The target is a BlaI/MecI/CopY family transcriptional regulator from Verrucomicrobium.

Target sequence: MKRKLHELSRRERQIMELILVKGSASAAEVEAGIPDAPSYSAIRALLRILEEKGHLKHREEGGRYVYEPIEAPQTASRSALQQVVKTFFGGSLADAVAAFVDDKDGDLSSDELKRLEDIIKKAGKPGSEPRAS

Starting minibinder sequence: GFYYLNGKRVFAGVIPDGGPDLYDILFLYDGKFYLFLADEPFPEDYPSPAEYAKDVDENPEKYDVEKNELSRQDFVDILEALGEDAEEILNQ

Modelled complex:
């Protein structure tokens, strides 16, 4: 089940939005990045509360904590999709996509088709993200 | 929770720390708001707010009171993040 952010306080949402945009942040970086920020001590407390709630995790860098979002697990959805592709399409994602595109009664709107096209173009570009071997 | 010391309302709570040996204590005493960082464990229960308030009053340098004071808004922000009713806490 995907964790919802729906009941965070206003200040918690500001902090989460900043960290999601930056990828990670220390308390000092949060203080610098929010207009009308809470004091440094209050930010430390809020970051710890967000961590206890399961929204953030930290690591130590140079004697300070750096916080980053806990990613919602996408593994269940990805694993299910991968299994369908393996079982019914011989491991070919292209064949699975083709089945949806070829189906005249398939419900791929023009907007969804464009989105798929953009995703494929982006994925074909070299060097936009490092890849693990 | 809420407690009273000499007719004044005291709130004390432990905020989950960022490490196993650190504790944050959110504290309202004598109309002022504090966040103290403690590096010692508390008793099995949260400390009595009256006992803690007395220790703060008698040993302000131990708790670095001037450095650890929060604004009212910061105190409210933390209480709301903890799921407490800040208006109820501040209006008693």
């Amino acid at each position: 089940m995907k964790r919802k952010l729906h009941e965070l306080s206003r200040r918690e949402r500001q902090i989460m939005e900043l960290i999601l945009v930056k990828g990670s942040a220390s308390a000092a970086e949060v203080e610098a990045g929010i207009p009308d920020a809470p004091s440094y001590s209050a930010i430390r407390a809020l970051l710890r509360i967000l961590e206890e709630k399961g929204h953030l995790k930290h690591r130590e860098e140079g004697g300070r904590y750096v916080y980053e979002p806990i990613e919602a697990p996408q593994t269940a959805s990805r694993s299910a999709l991968q299994q369908v592709v393996k079982t019914f399409f011989g491991g070919s994602l292209a064949d699975a996509v083709a089945a949806f595109v070829d189906d005249k009664d398939g419900d791929l709107s023009s907007d969804e088709l464009k989105r798929l096209e953009d995703i494929i173009k982006k994925a074909g570009k070299p060097g936009s993200e490092p890849r693990a071997s | 929770g809420f407690y009273y010391l000499n007719g004044k309302r005291v709130f004390a709570g432990v905020i989950p720390d960022g490490g196993p040996d650190l504790y944050d204590i959110l504290f309202l005493y004598d109309g002022k708001f504090y966040l103290f960082l403690a590096d010692e464990p508390f008793p099995e229960d949260y400390p009595s707010p009256a006992e803690y308030a007395k220790d703060v009053d008698e040993n302000p340098e131990k708790y670095d009171v001037e450095k650890n004071e929060l604004s009212r808004q910061d105190f409210v922000d933390i209480l709301e993040a903890l799921g407490e009713d800040a208006e109820e806490i501040l209006n008693q």

All structures here are modelled, and every effect on binding comes from calculation rather than experiment.

Problem: What do L70T, D74W and D77E together do to the starting binder?

Solution: They are predicted to weaken binding greatly. In the binder's second helix, D74 originally hydrogen-bonds to target S39 and rests against P38 and A42, while D77 forms a salt bridge with target R11. Loop residue L70 only grazes the target. Tryptophan probably cannot replace the aspartate's hydrogen bonds, but the new complex cannot be modelled reliably, and no single mutation can be blamed.

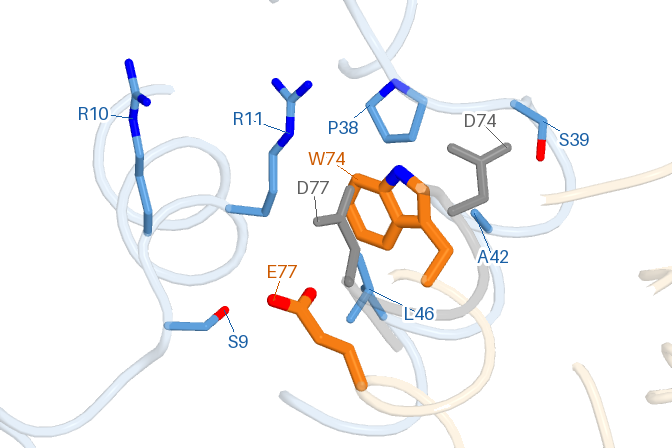
D74W and D77E near target R11, P38, S39 and A42, with old side chains gray, new ones orange and target residues blue. In every panel, a dashed line is a polar contact in that particular model; the description keeps to bonds found in a majority of the models.

Problem: How does L70F fare alone?

Solution: The calculation disfavors it. Leucine brushes target S39 and A42, whereas phenylalanine brushes only S39. The binder shifts and its I78 loses contact with target L46, suggesting that the ring disturbs the fit.

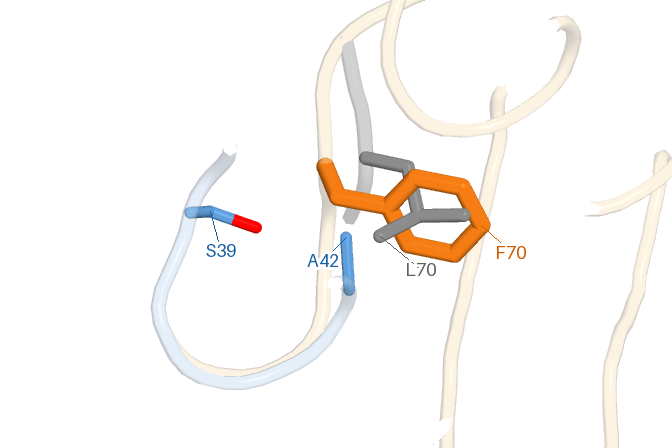
L70F beside target S39 and A42.

Problem: What happens when the starting binder receives N6D, L22D and L37F?

Solution: The combination is predicted to strengthen binding and becomes the best design so far. On the binder's fourth strand, L37 only skims target R44 and R48, but F37 lies against S41 and R44. Binder D17 also gains a salt bridge with target R48. Loop positions 6 and 22 make no lasting target contact before or after. An aromatic face suits an arginine neighbor, so F37 is a plausible contributor, though its effect is not isolated.

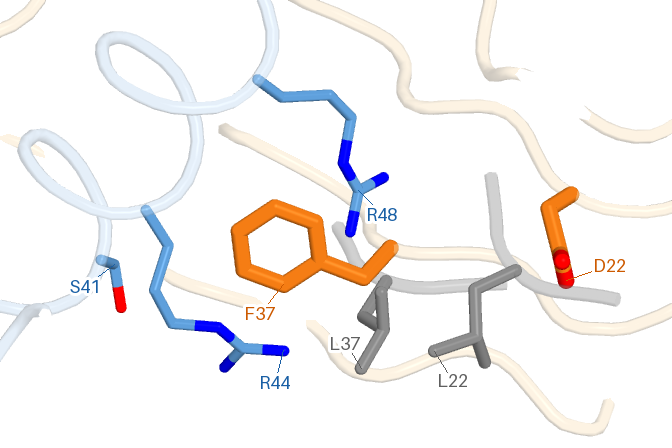
L37F and L22D, with target S41, R44 and R48.

Problem: With those mutations carried forward, what does E80P do in the second helix?

Solution: Predicted binding weakens sharply. Either residue only grazes target S9, but binder I78 loses its contact with target L46. Proline lacks the backbone NH that helical hydrogen bonding needs, so it probably distorts this contact-rich helix.

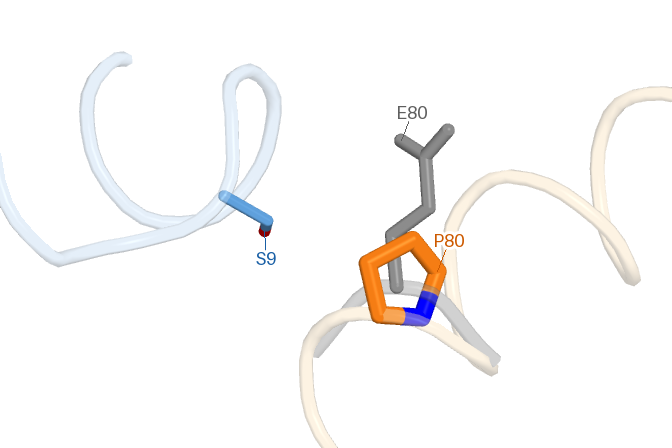
E80P near target S9.

Problem: How do D17E, A81Q and L82T compare with the best design so far?

Solution: The calculation strongly disfavors them. Beforehand, the binder's loop residue D17 pairs with target R48. Its A81 sits against target E12 and I49, with a backbone hydrogen bond to K53, and its L82 also meets I49. The variant has no dependable placement. Crowding at 81 or lost hydrophobic surface at 82 could each be responsible.

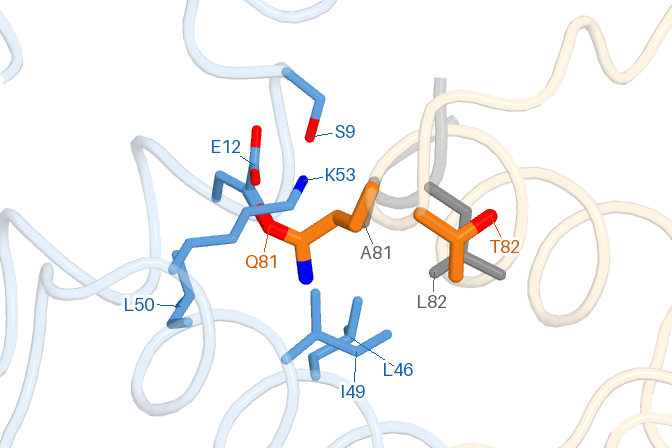
A81Q and L82T near target E12, I49 and K53.

Problem: What is the effect of P16A, E80R and A81G?

Solution: A large loss of binding is predicted. G81 keeps only faint contact with target E12, I49 and K53, and R80 gives up the light touch on target S9. In the binder's loop, A16 brushes target R48 where proline brushed E52, and D17 no longer rests against R48. Glycine removes a methyl group and tends to loosen helices, which may explain part of the combined effect.

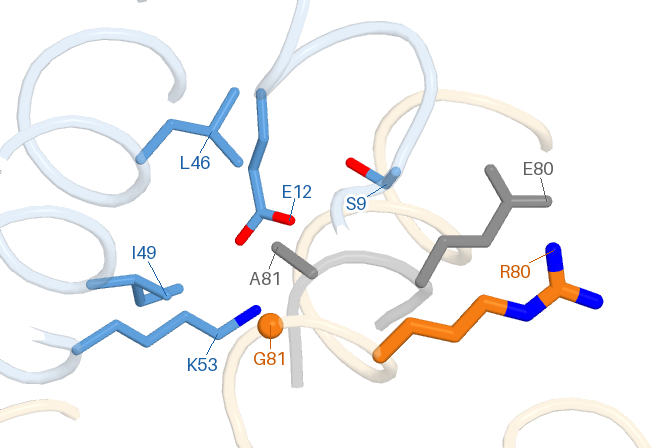
A81G and E80R near target S9, E12, I49 and K53.

Problem: Does the binder loop mutation P41E change anything?

Solution: Predicted binding stays about the same, and the mutation is not kept. Neither residue contacts the target steadily. Binder P16 settles against target E52, with no evident benefit.

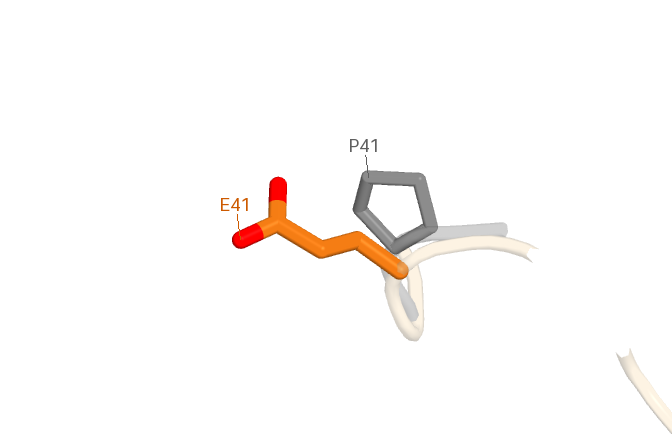
P41E, with no target residue close enough to draw.

Problem: What follows from E66D on the binder's fifth strand?

Solution: The calculation is essentially indifferent, so E66 stays. Glutamate forms a salt bridge with target R44, which the shorter aspartate hardly reaches. That bridge seems to contribute little, perhaps because water competes for exposed charges.

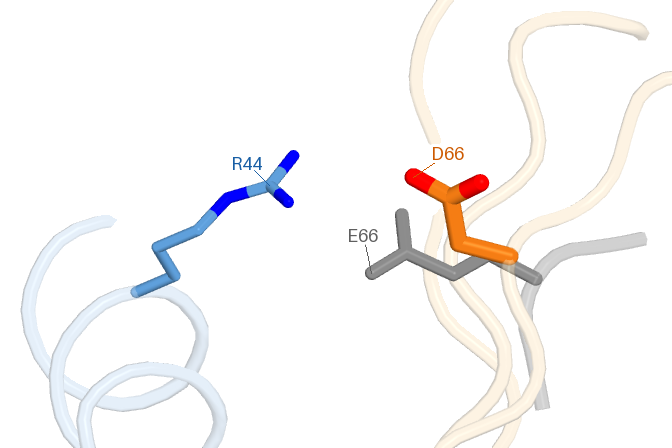
E66D beside target R44.

Problem: How does A81S affect the best design so far?

Solution: It leaves predicted binding roughly unchanged and is not adopted. Serine preserves alanine's contacts with target E12, I49 and K53 and adds a hydrogen bond to E12. It seems small enough to fit, but the new bond may only repay the cost of taking its hydroxyl out of water.

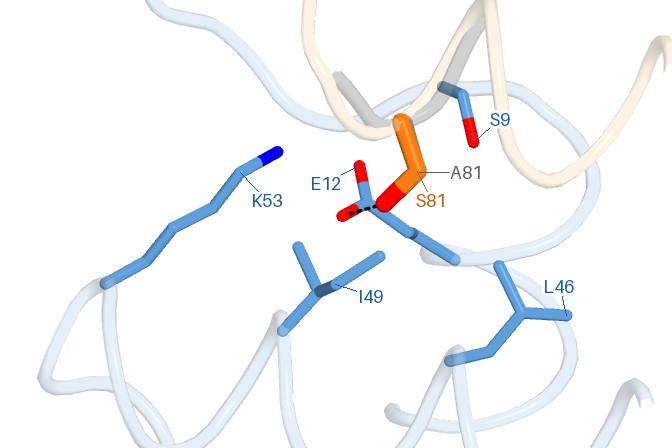
A81S among target E12, I49 and K53.

Problem: What does L70Y do?

Solution: It is strongly disfavored by the calculation. Leucine lightly touches target S39, S41 and A42, while tyrosine presses against S41. Binder L35 and F37 both lose S41, and binder I78 loses target L46. As with phenylalanine, a ring here appears to cost better contacts nearby.

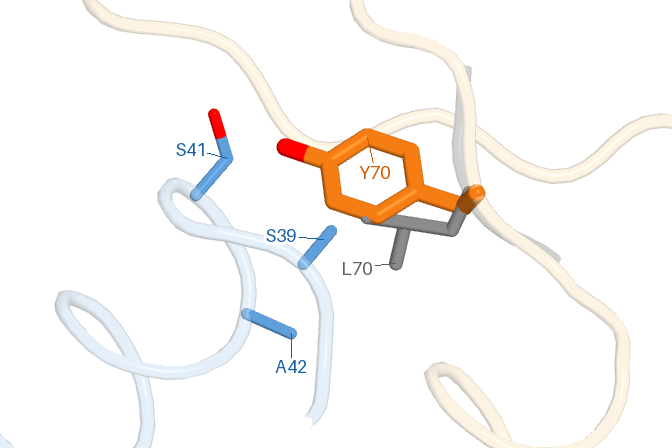
L70Y beside target S39, S41 and A42.

Problem: How does the binder respond to L82N?

Solution: Binding is predicted to become much weaker. Leucine nestles against target I49, but the polar asparagine scarcely reaches it. Binder E66 also loses its bridge to target R44, and binder N68 its hydrogen bond and packing with target S41. The hydrophobic contact at I49 may help seat the wider interface.

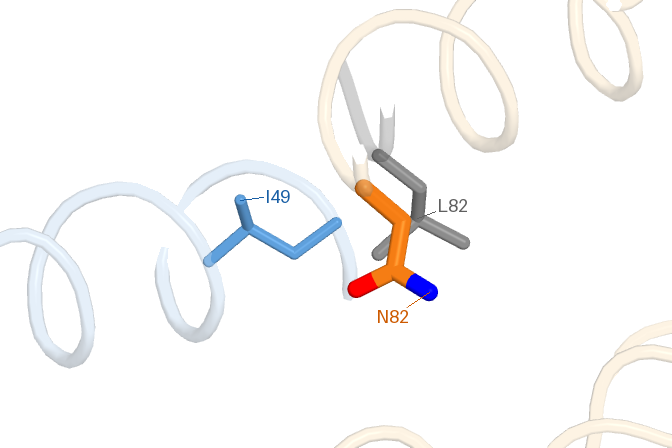
L82N beside target I49.

Problem: And what about A81L?

Solution: This mutation is predicted to weaken binding severely. Leucine still meets target I49 but loses alanine's contacts with E12 and K53. The binder moves, breaking the hydrogen bonds from its D74 to target S39 and the bridge from its E66 to target R44. Since serine is tolerated, leucine is probably too large.

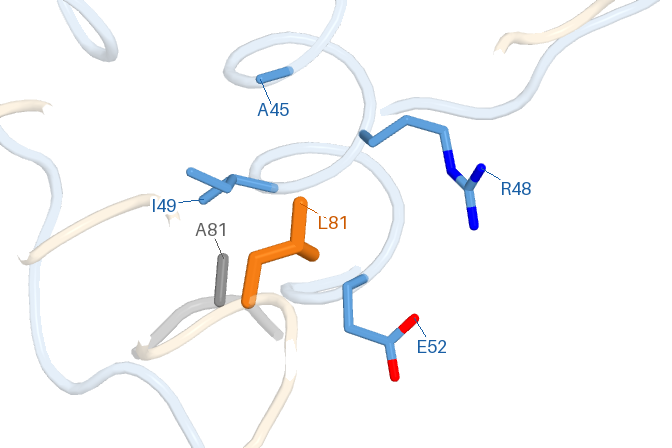
A81L with target A45, R48, I49 and E52, the old binder laid onto the new pose.

Problem: What comes of combining F37L, L70I and D74L?

Solution: The calculation rates the set far below the best design so far. It removes the ring lying against target S41 and R44, alters the residue at 70, and replaces the aspartate bonded to target S39 with a side chain that cannot hydrogen-bond. No trustworthy pose emerges, so the individual costs are unknown.

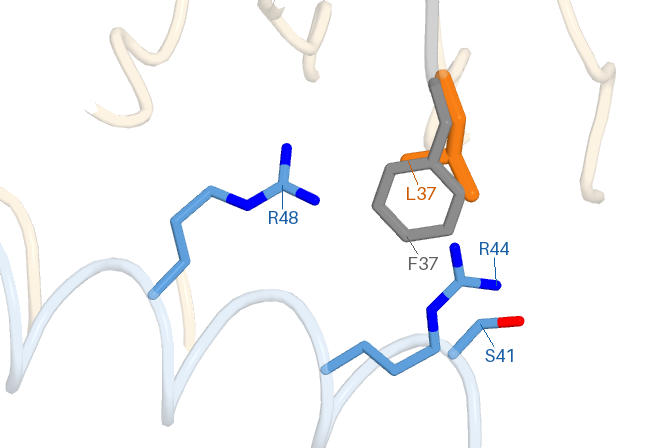
F37L with target S41, R44 and R48, the variant laid onto the earlier design's pose.

Problem: How do L70F, D77L and A81T perform together?

Solution: Predicted binding falls steeply. Leucine cannot reproduce the salt bridge from binder D77 to target R11, and threonine puts a branched side chain into alanine's close fit against target E12 and I49. L70F is already disfavored alone in the starting binder. All may contribute, but the binder's placement is too uncertain to tell.

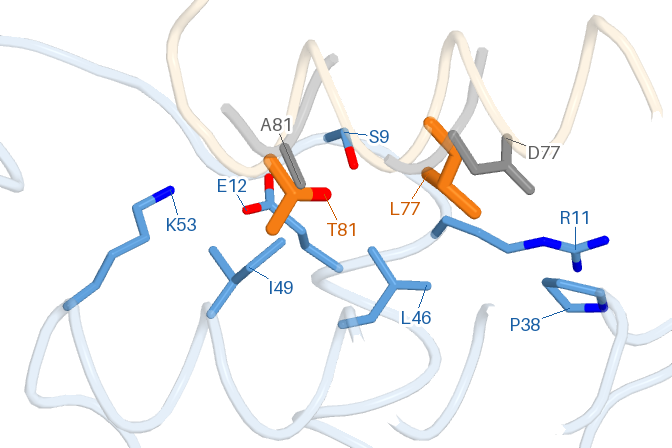
A81T and D77L near target R11, E12, I49 and K53.

Problem: What does G13N do on the binder's second strand?

Solution: It is favored by the calculation and joins the best design so far. Neither glycine nor asparagine steadily touches the target, so contacts do not explain the gain. Replacing a flexible glycine might steady the strand that carries binder I15 to target I49.

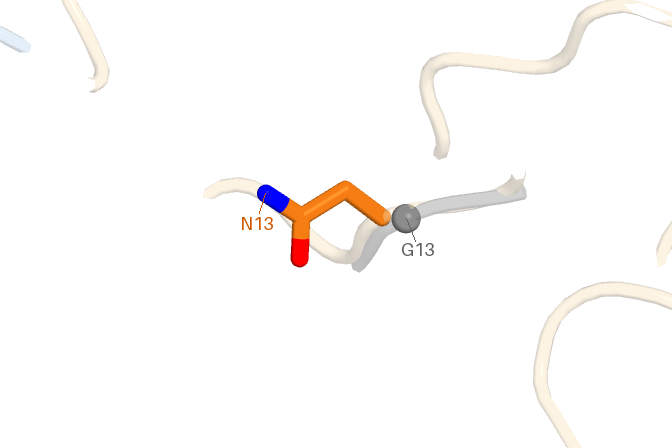
G13N, with no target residue close enough to draw.

Problem: With N13 in place, how does the loop mutation G19N fare?

Solution: It is predicted to weaken binding. Position 19 stays clear of the target, yet binder F37 loses target S41 and R44, and binder E66 its bridge to R44. The loop may need glycine's backbone freedom to keep the nearby strands positioned.

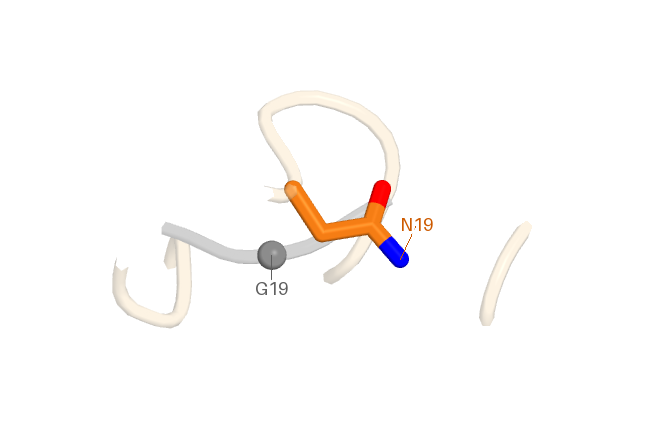
G19N, the old binder laid onto the new pose, with no target residue close enough to draw.

Problem: What is the result of D30E in another binder loop?

Solution: The calculation disfavors it, although the charge is unchanged. Neither residue has a lasting target contact, and the interface offers no explanation.

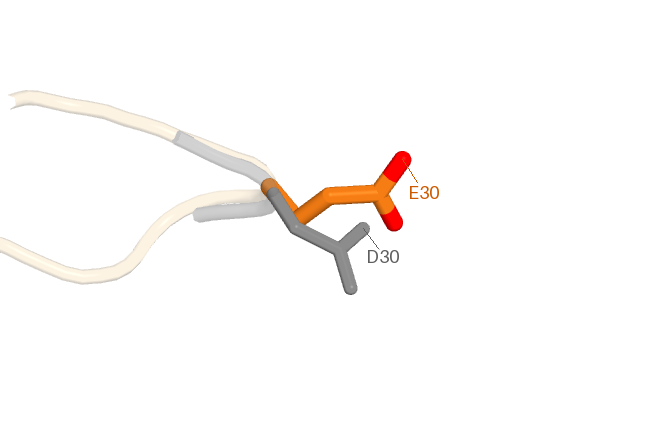
D30E, with no target residue close enough to draw.

Problem: How does L28E on the binder's third strand compare?

Solution: Weaker binding is predicted. Neither side chain engages the target, but binder F37 comes away from target S41 and R44. Trading a hydrophobic residue for a charged one may unsettle the sheet that presents F37.

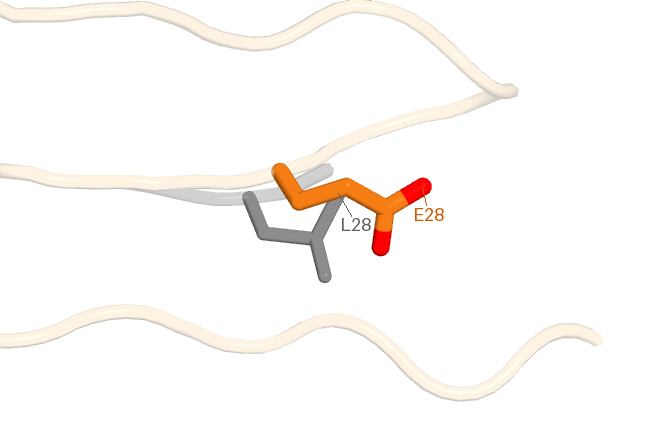
L28E, with no target residue close enough to draw.

The best design overall carries N6D, G13N, L22D and L37F. It is predicted to bind far more strongly than the starting binder, and its interface is modelled with confidence.

Final sequence: GFYYLDGKRVFANVIPDGGPDDYDILFLYDGKFYLFFADEPFPEDYPSPAEYAKDVDENPEKYDVEKNELSRQDFVDILEALGEDAEEILNQ

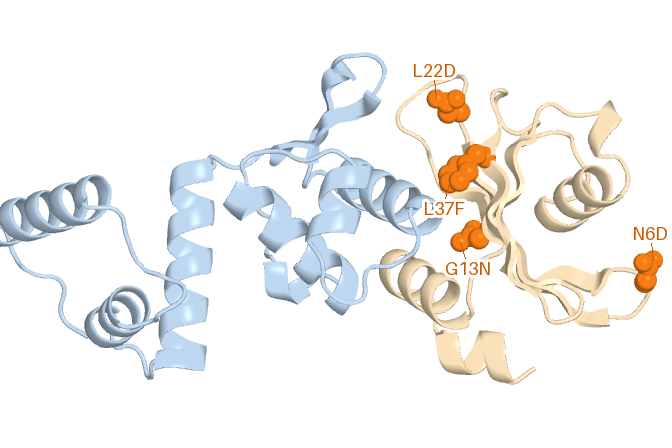
The final complex, with the target pale blue, the binder pale orange and side chains that differ from the start as orange spheres.

Against this target, the predictions favor a hydrophobic center: binder I78 against target A42, A45 and L46, and binder I15 and L82 against target I49. Binder position 81 suits a small side chain, alanine or serine, with its backbone bonded to target K53. On the binder's sheet, L35 and F37 cover target S41, with N68 hydrogen-bonding to it and F37 extending to R44.

Around this center, the favored design keeps binder D74 bonded to target S39 and sets acidic side chains opposite the target's arginines: D77 at R11, D17 at R48 and E66 at R44. The E66 bridge appears dispensable, and the other acids are changed only in combinations, so their separate worth is uncertain.

The calculations argue against aromatic rings at binder position 70, proline at 80, bulk at 81 and a polar residue such as asparagine at 82. Away from the interface, they favor N13 and leaving G19, L28 and D30 as they are.